# Mutations in a nanobody designed against a YhcH/YjgK/YiaL family protein

The target was a YhcH/YjgK/YiaL family protein from Bacteroidota.

Target sequence: MIIDKVENLDRYALSEDLRAAIKENAKTDTEHFERGKFDIASDDSLFGIRLEYDTKDEGECLWEAHRKYVDVHLILEGEEMVFVNDIQSMKSSKPYVNADDYELFVGEAKDEVVLRKGMFLVLYPNEVHKTSVHHAKPNQVSKVVLKMLALR

Starting nanobody, numbered sequentially along the chain: QVQLQESGGGLVQAGGSLRLSCAASERISTMDIMGWFRQAPGREREFLAQIVWSGDPTYYAESVKDRTTISRDNAKNTVYLEMNNLNADDTGIYFCAAYQVEGKFSPQYNVYWGQGTQVTVSS

All structures and outcomes were computed predictions, and nothing was measured in a laboratory.

## F105G

The starting nanobody served as the first template. Its CDR3 residue F105 lay against target K37, F47, Y69 and D101. Incorporating F105G was predicted to reduce affinity sharply. Glycine kept the backbone hydrogen bonds to target H66, D100 and K147 but lost the ring contacts, suggesting that the backbone alone was an insufficient anchor.

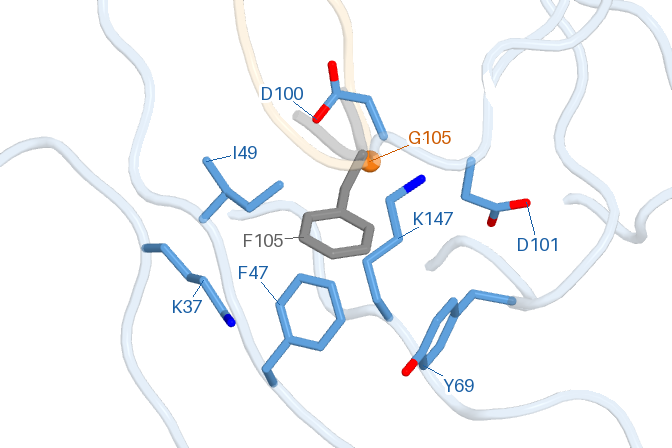
F105G near target K37, F47 and Y69, with the old side chain in gray, the new residue in orange and target residues in blue. Dashes in these pictures mark polar contacts in a single prediction; the description keeps to bonds found in a majority of the models.

## T58I, Y59F and P107E

In CDR2, T58 grazed target K91, while Y59 contacted target V106 and G107 and hydrogen-bonded to E108. In CDR3, P107 met target E64 and Y102. This mutant was expected to bind far more weakly than the template. I58 had no stable contact, and F59 lost the hydrogen bond. E107 formed a salt bridge with target K147 but approached the acidic E64 and D71, and binder F105 lost backbone bonds to target H66 and K147. Charge repulsion and the missing hydroxyl may both have contributed.

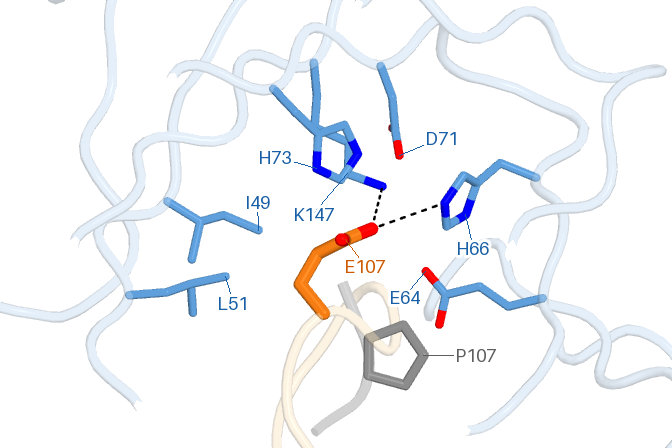
P107E near target E64, D71 and K147.

## S106G

S106 in CDR3 made only light contact with target I49, L51, E64, V145 and K147. Under S106G, predicted affinity moved downward. Glycine gained a backbone bond with target D100, but binder F105 lost its bond to target H66, and binder P57 left target S93. Glycine may have made the loop too flexible.

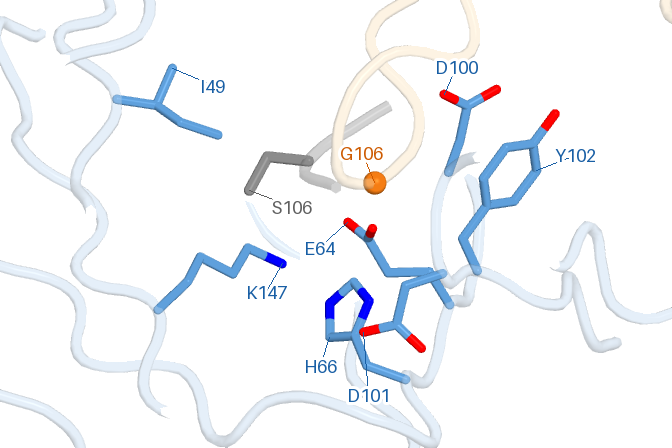
S106G near target E64, H66 and D100.

## Y99K, S106D, P107R and Y109H

All these mutations lay in CDR3. Y99 and Y109 both contacted target L62 and hydrogen-bonded to the target backbone at E60 and L62, respectively. S106 and P107 sat near target E64. Incorporating the set was predicted to reduce affinity greatly. The mutant could not be placed reliably on the target, so no mutation could be singled out, although losing both tyrosines was a plausible cause.

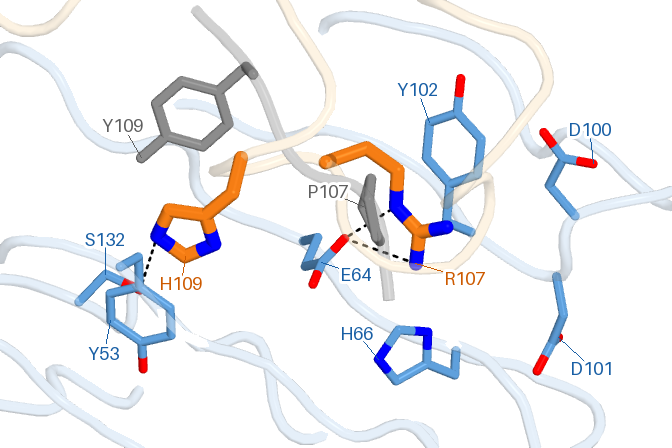
P107R and Y109H with target E64, H66 and Y102.

## I33V, Y99A, F105Y and P107Q

I33 in CDR1 shared target L62 with binder Y99, while F105 and P107 met target F47 and Y102, respectively. The mutant was expected to bind much more weakly than the template. The pose shifted, and V33 and A99 only brushed L62. Y105 lost the backbone bonds held by F105, although Q107 hydrogen-bonded to target E64 and framework R45 gained salt bridges with target D57 and E60. Smaller side chains around L62 may have loosened the original arrangement.

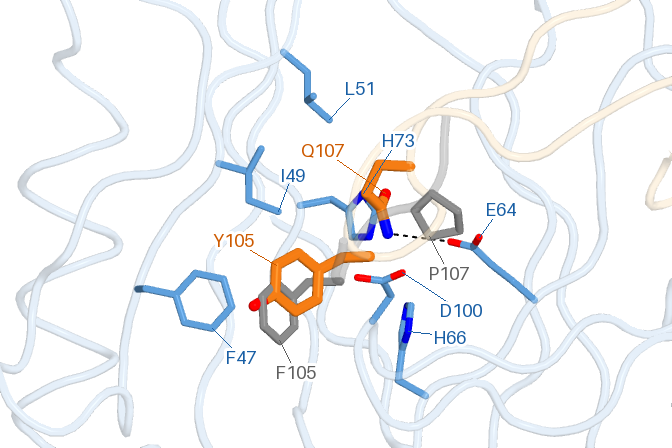
F105Y and P107Q near target F47, L51 and E64.

## Y99N, V101I and S106H

Within CDR3, Y99 engaged target E60 and L62, V101 rested against target Y102, and S106 skimmed the surface near target I49. Under these mutations, predicted affinity fell steeply. No dependable binding geometry emerged. Asparagine may have been too short to replace tyrosine, or histidine too bulky for position 106.

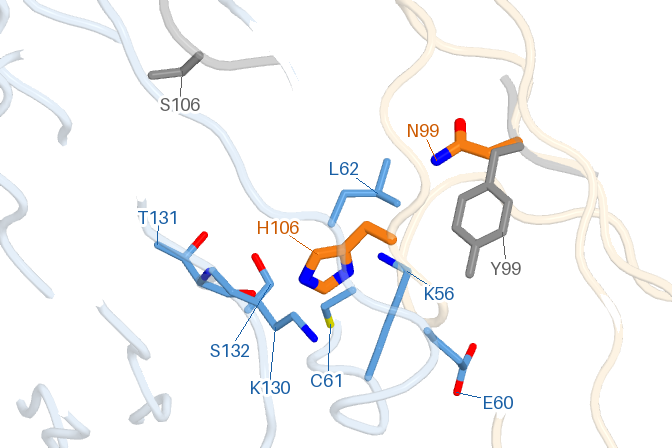
S106H and Y99N, overlaid on the template's pose, with target E60, C61 and L62.

## I33Y, Y59K, S106T and Y109G

Binder I33 and Y109 both contacted target L62, Y59 bonded to target E108, and S106 lay loosely beside target L51. Incorporating these mutations was predicted to weaken binding greatly. The position of the nanobody became uncertain. Tyrosines had been removed from separate patches, a plausible cause that could not be distinguished from the other changes.

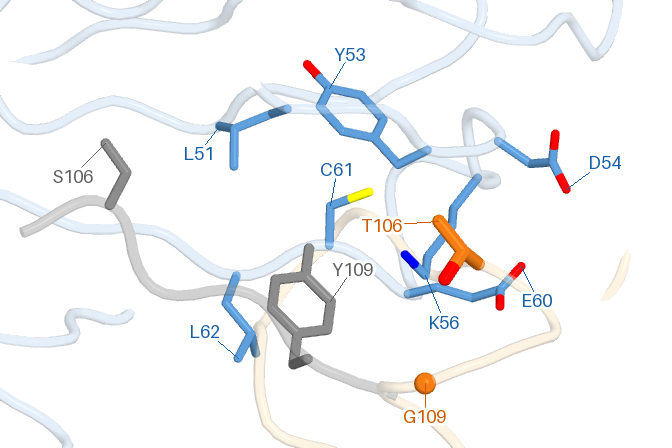
Y109G and S106T, overlaid on the template's pose, with target L51, K56 and L62.

## F105W

The ring of binder F105 occupied the site formed by target K37, F47, Y69 and D101. The F105W mutant was expected to bind more weakly than the template. Tryptophan preserved the backbone bonds and the K37 and F47 contacts, but lost Y69 and D101. Its smaller penalty relative to glycine suggested that the site favored a ring but fitted the larger indole imperfectly.

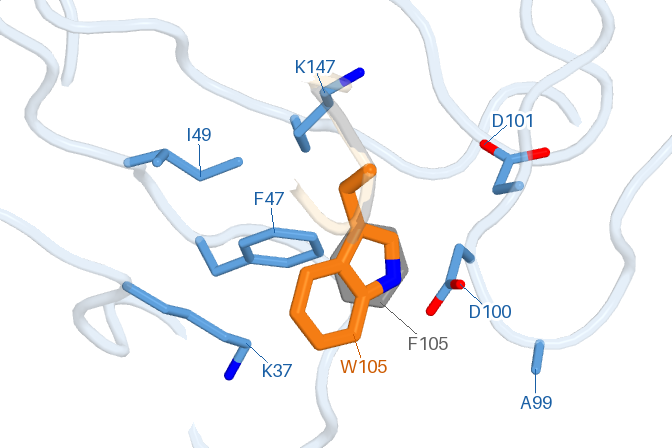
F105W near target K37, F47 and D101.

## Q100V, F105Y and S106T

In CDR3, Q100 had no stable target contact, F105 sat against target F47 and Y69, and S106 lightly met target I49 and L51. Under these mutations, predicted affinity moved upward, and the mutant became the template.

Y105 retained the backbone bonds and added target I49, while V100 and T106 remained peripheral. Binder Y59 gained a bond to the backbone of target G107, although binder Q108 lost target L51. The β-branched valine and threonine may have steadied the loop, but no mutation was tested alone. F105Y and S106T had each appeared in a poorer mutant, showing why a combination cannot be read as a verdict on each member.

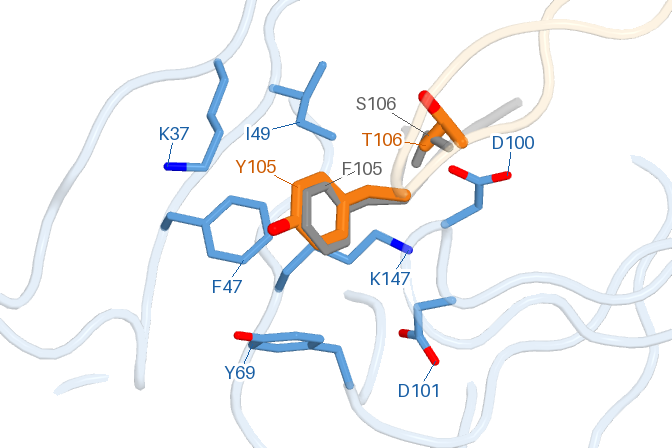
F105Y and S106T near target F47, I49 and Y69.

## P57V

P57 in CDR2 lay along the target strand at K91, S92 and S93. Incorporating P57V was predicted to boost affinity, and it was carried into the template. Valine kept K91 and S93, while binder D32 lost packing against target K94 and binder E102 lost a backbone bond to target Y102. The contacts did not explain the gain; relief of proline's backbone constraint was one possibility.

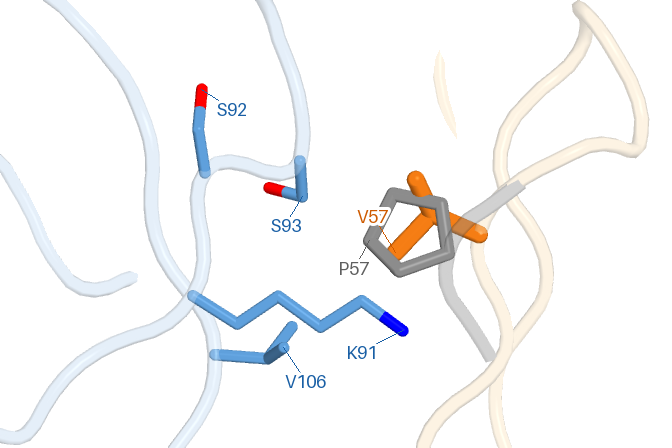
P57V beside target K91, S92 and S93.

## Y109L

Y109 in CDR3 rested on target L62 and hydrogen-bonded to its backbone. The Y109L mutant was expected to bind far more weakly than the template. This mutation alone left the complex without a reliable pose. Leucine is hydrophobic but lacks both ring and hydroxyl, suggesting that the site needed tyrosine's shape, its hydrogen bond, or both.

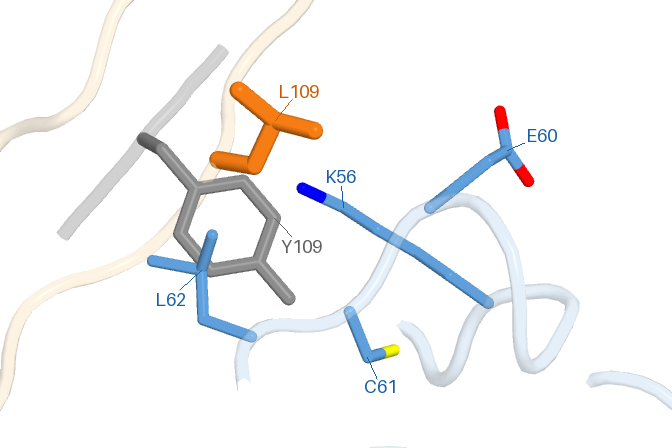
Y109L with target K56, E60 and L62.

## V57Y, E102M and Y105T

Binder V57 contacted target K91 and S93, binder E102 grazed target Y102, and binder Y105 lay against target K37, F47 and Y69. Under these mutations, predicted affinity dropped sharply. No trustworthy complex was obtained. Loss of the ring at 105 was a likely contributor, given the glycine result.

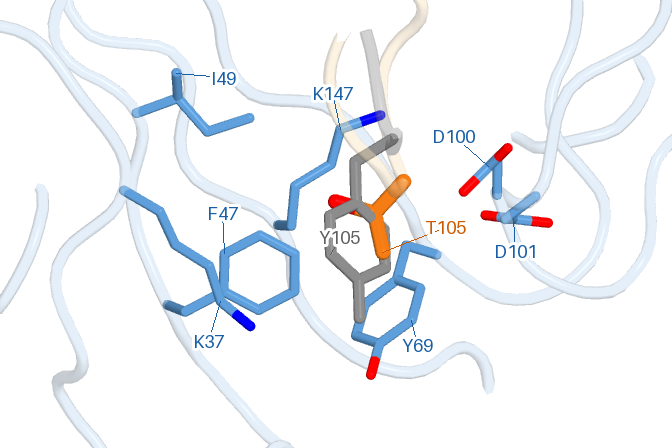
Y105T with target K37, F47 and Y69.

## S54E, G55T, G103A and P107V

S54 and G55 in CDR2 had no stable target contacts. In CDR3, G103 brushed target D100 and Y102, and P107 met target E64, Y102 and L104. Incorporating the set was predicted to boost affinity, and this mutant became the template.

E54 formed a salt bridge with target K94, while T55 bonded to the backbone of target S93 and contacted P95. A103 settled against target Y102, and V107 kept proline's contacts while adding a backbone bond to target E64, plausibly through the amide hydrogen that proline lacks. Binder V101 and K104 lost packing against target L104 and D100, respectively. Every mutation added an interaction, so their shares of the gain remained unresolved.

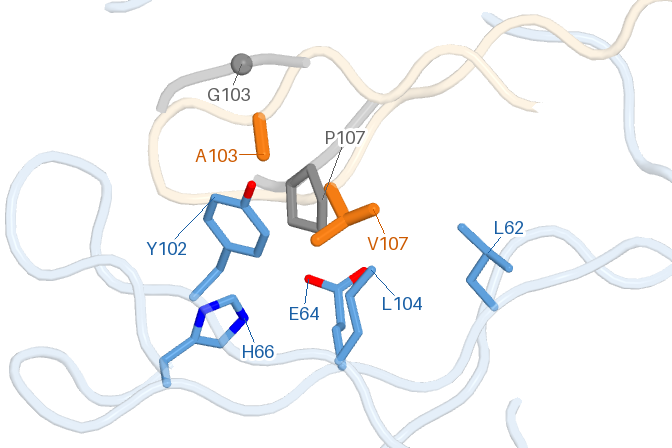
P107V and G103A near target E64, Y102 and L104.

## T30K, V52G, V57I and K104T

T30 in CDR1 had no stable target contact. Binder V52 and V57 both met target S93, and binder K104 skimmed target I49 and D100. The mutant was expected to bind on par with the template, which was retained. I57 kept valine's contacts, G52 only grazed S93, and K30 and T104 remained peripheral. Binder E54 lost its salt bridge and I33 left target L62, but I33 reached target L104 and Q50 reached target V106. These gains and losses may have canceled.

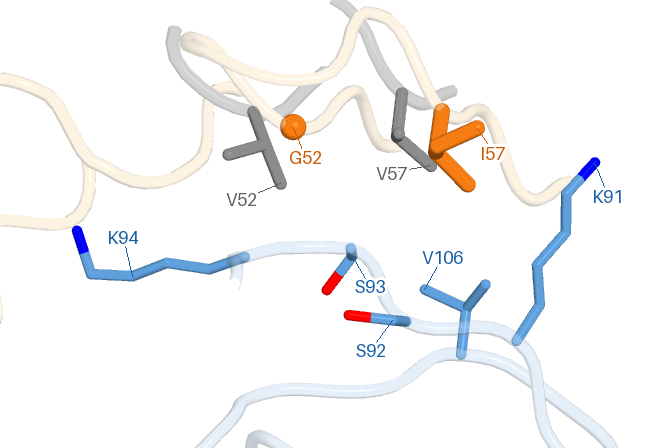
V57I and V52G near target K91, S93 and K94.

## V107H

Binder V107 fitted against target E64, Y102 and L104, with a backbone bond to E64. Under V107H, predicted affinity moved steeply downward. Histidine kept only the packing against E64, while binder A103 and Y109 lost target Y102 and K56, respectively. Together with the glutamate, arginine and glutamine mutants, this suggested a preference for a compact, nonpolar residue.

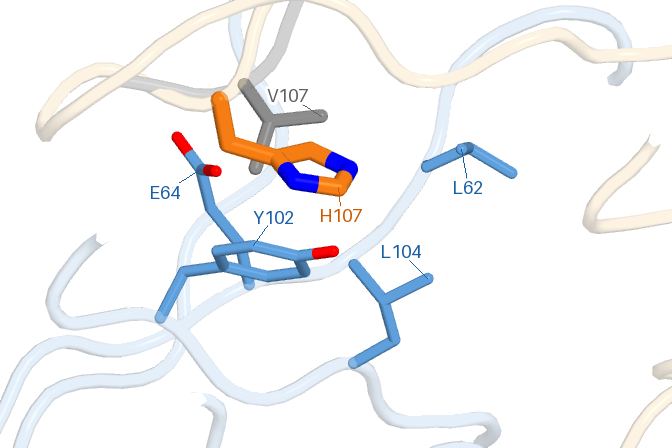
V107H near target E64, Y102 and L104.

## Y59F, Y105W and Y109K

Binder Y59 hydrogen-bonded to target G107 and E108, Y105 lay against target F47, Y69 and D101, and Y109 engaged target K56 and L62. Incorporating these mutations was predicted to reduce affinity greatly. F59 and K109 kept some packing but lost their hydrogen bonds. W105 touched more residues yet lost backbone bonds to target H66 and D100, and binder V107 lost its bond to target E64. Broader contact apparently did not compensate for the missing bonds.

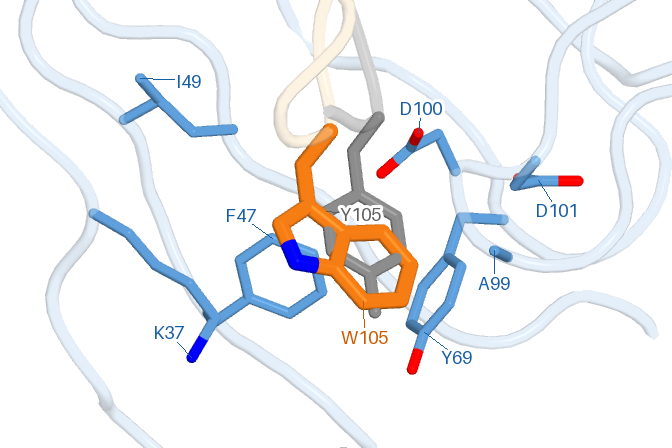
Y105W near target K37, F47, I49 and Y69.

## T55V, Y59K, Y99N and Y105S

Binder T55, Y59 and Y99 hydrogen-bonded to target S93, E108 and E60, respectively, and Y105 sat against target F47 and Y69. This mutant was expected to bind far more weakly than the template. Its placement was too uncertain to assign contacts. Removing rings and hydrogen bonds across both CDR2 and CDR3 probably left too little to orient it.

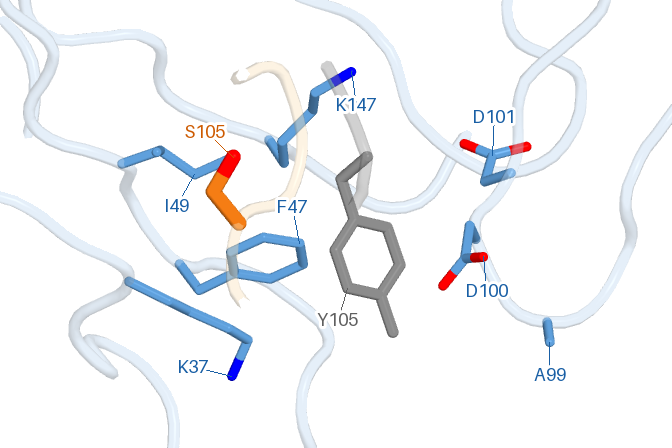
Y105S, overlaid on the template's pose, with target K37, F47 and D101.

## Final design and target preferences

The best design carried S54E, G55T, P57V, Q100V, G103A, F105Y, S106T and P107V. Its interface was modelled with confidence, and it was predicted to bind far more strongly than the starting nanobody.

Final sequence: QVQLQESGGGLVQAGGSLRLSCAASERISTMDIMGWFRQAPGREREFLAQIVWETDVTYYAESVKDRTTISRDNAKNTVYLEMNNLNADDTGIYFCAAYVVEAKYTVQYNVYWGQGTQVTVSS

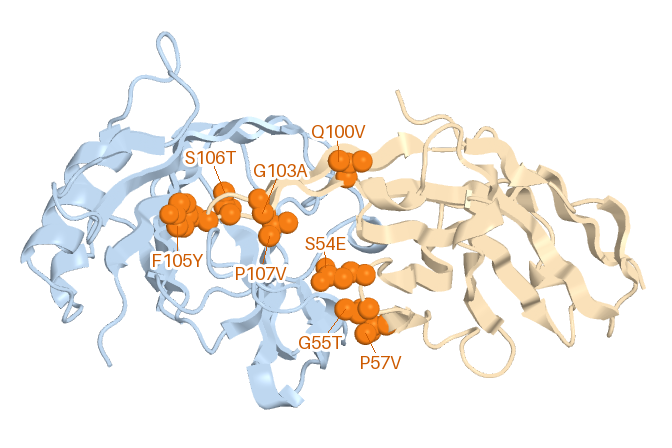
The final complex, with the target in pale blue, the binder in pale orange and side chains that differ from the start as orange spheres.

The predictions favored a CDR3 anchored at binder positions 105 and 109. Position 105 suited tyrosine or phenylalanine against target F47 and Y69, with backbone bonds to target H66, D100 and K147. Position 109 suited tyrosine against target L62. Between them, threonine or serine at 106 and a compact, nonpolar residue at 107 were preferred.

In CDR2, valine was favored over proline at 57, beside target K91 and S93. Support for glutamate at 54 near target K94, threonine at 55 and alanine at 103 came from a combined mutant. The hydrogen-bonding tyrosines at 59 and 99 also appeared worth keeping, although neither was changed alone.

The predictions disfavored small residues or tryptophan at 105, glycine at 106, larger polar or charged residues at 107, and replacement of Y109, even by leucine.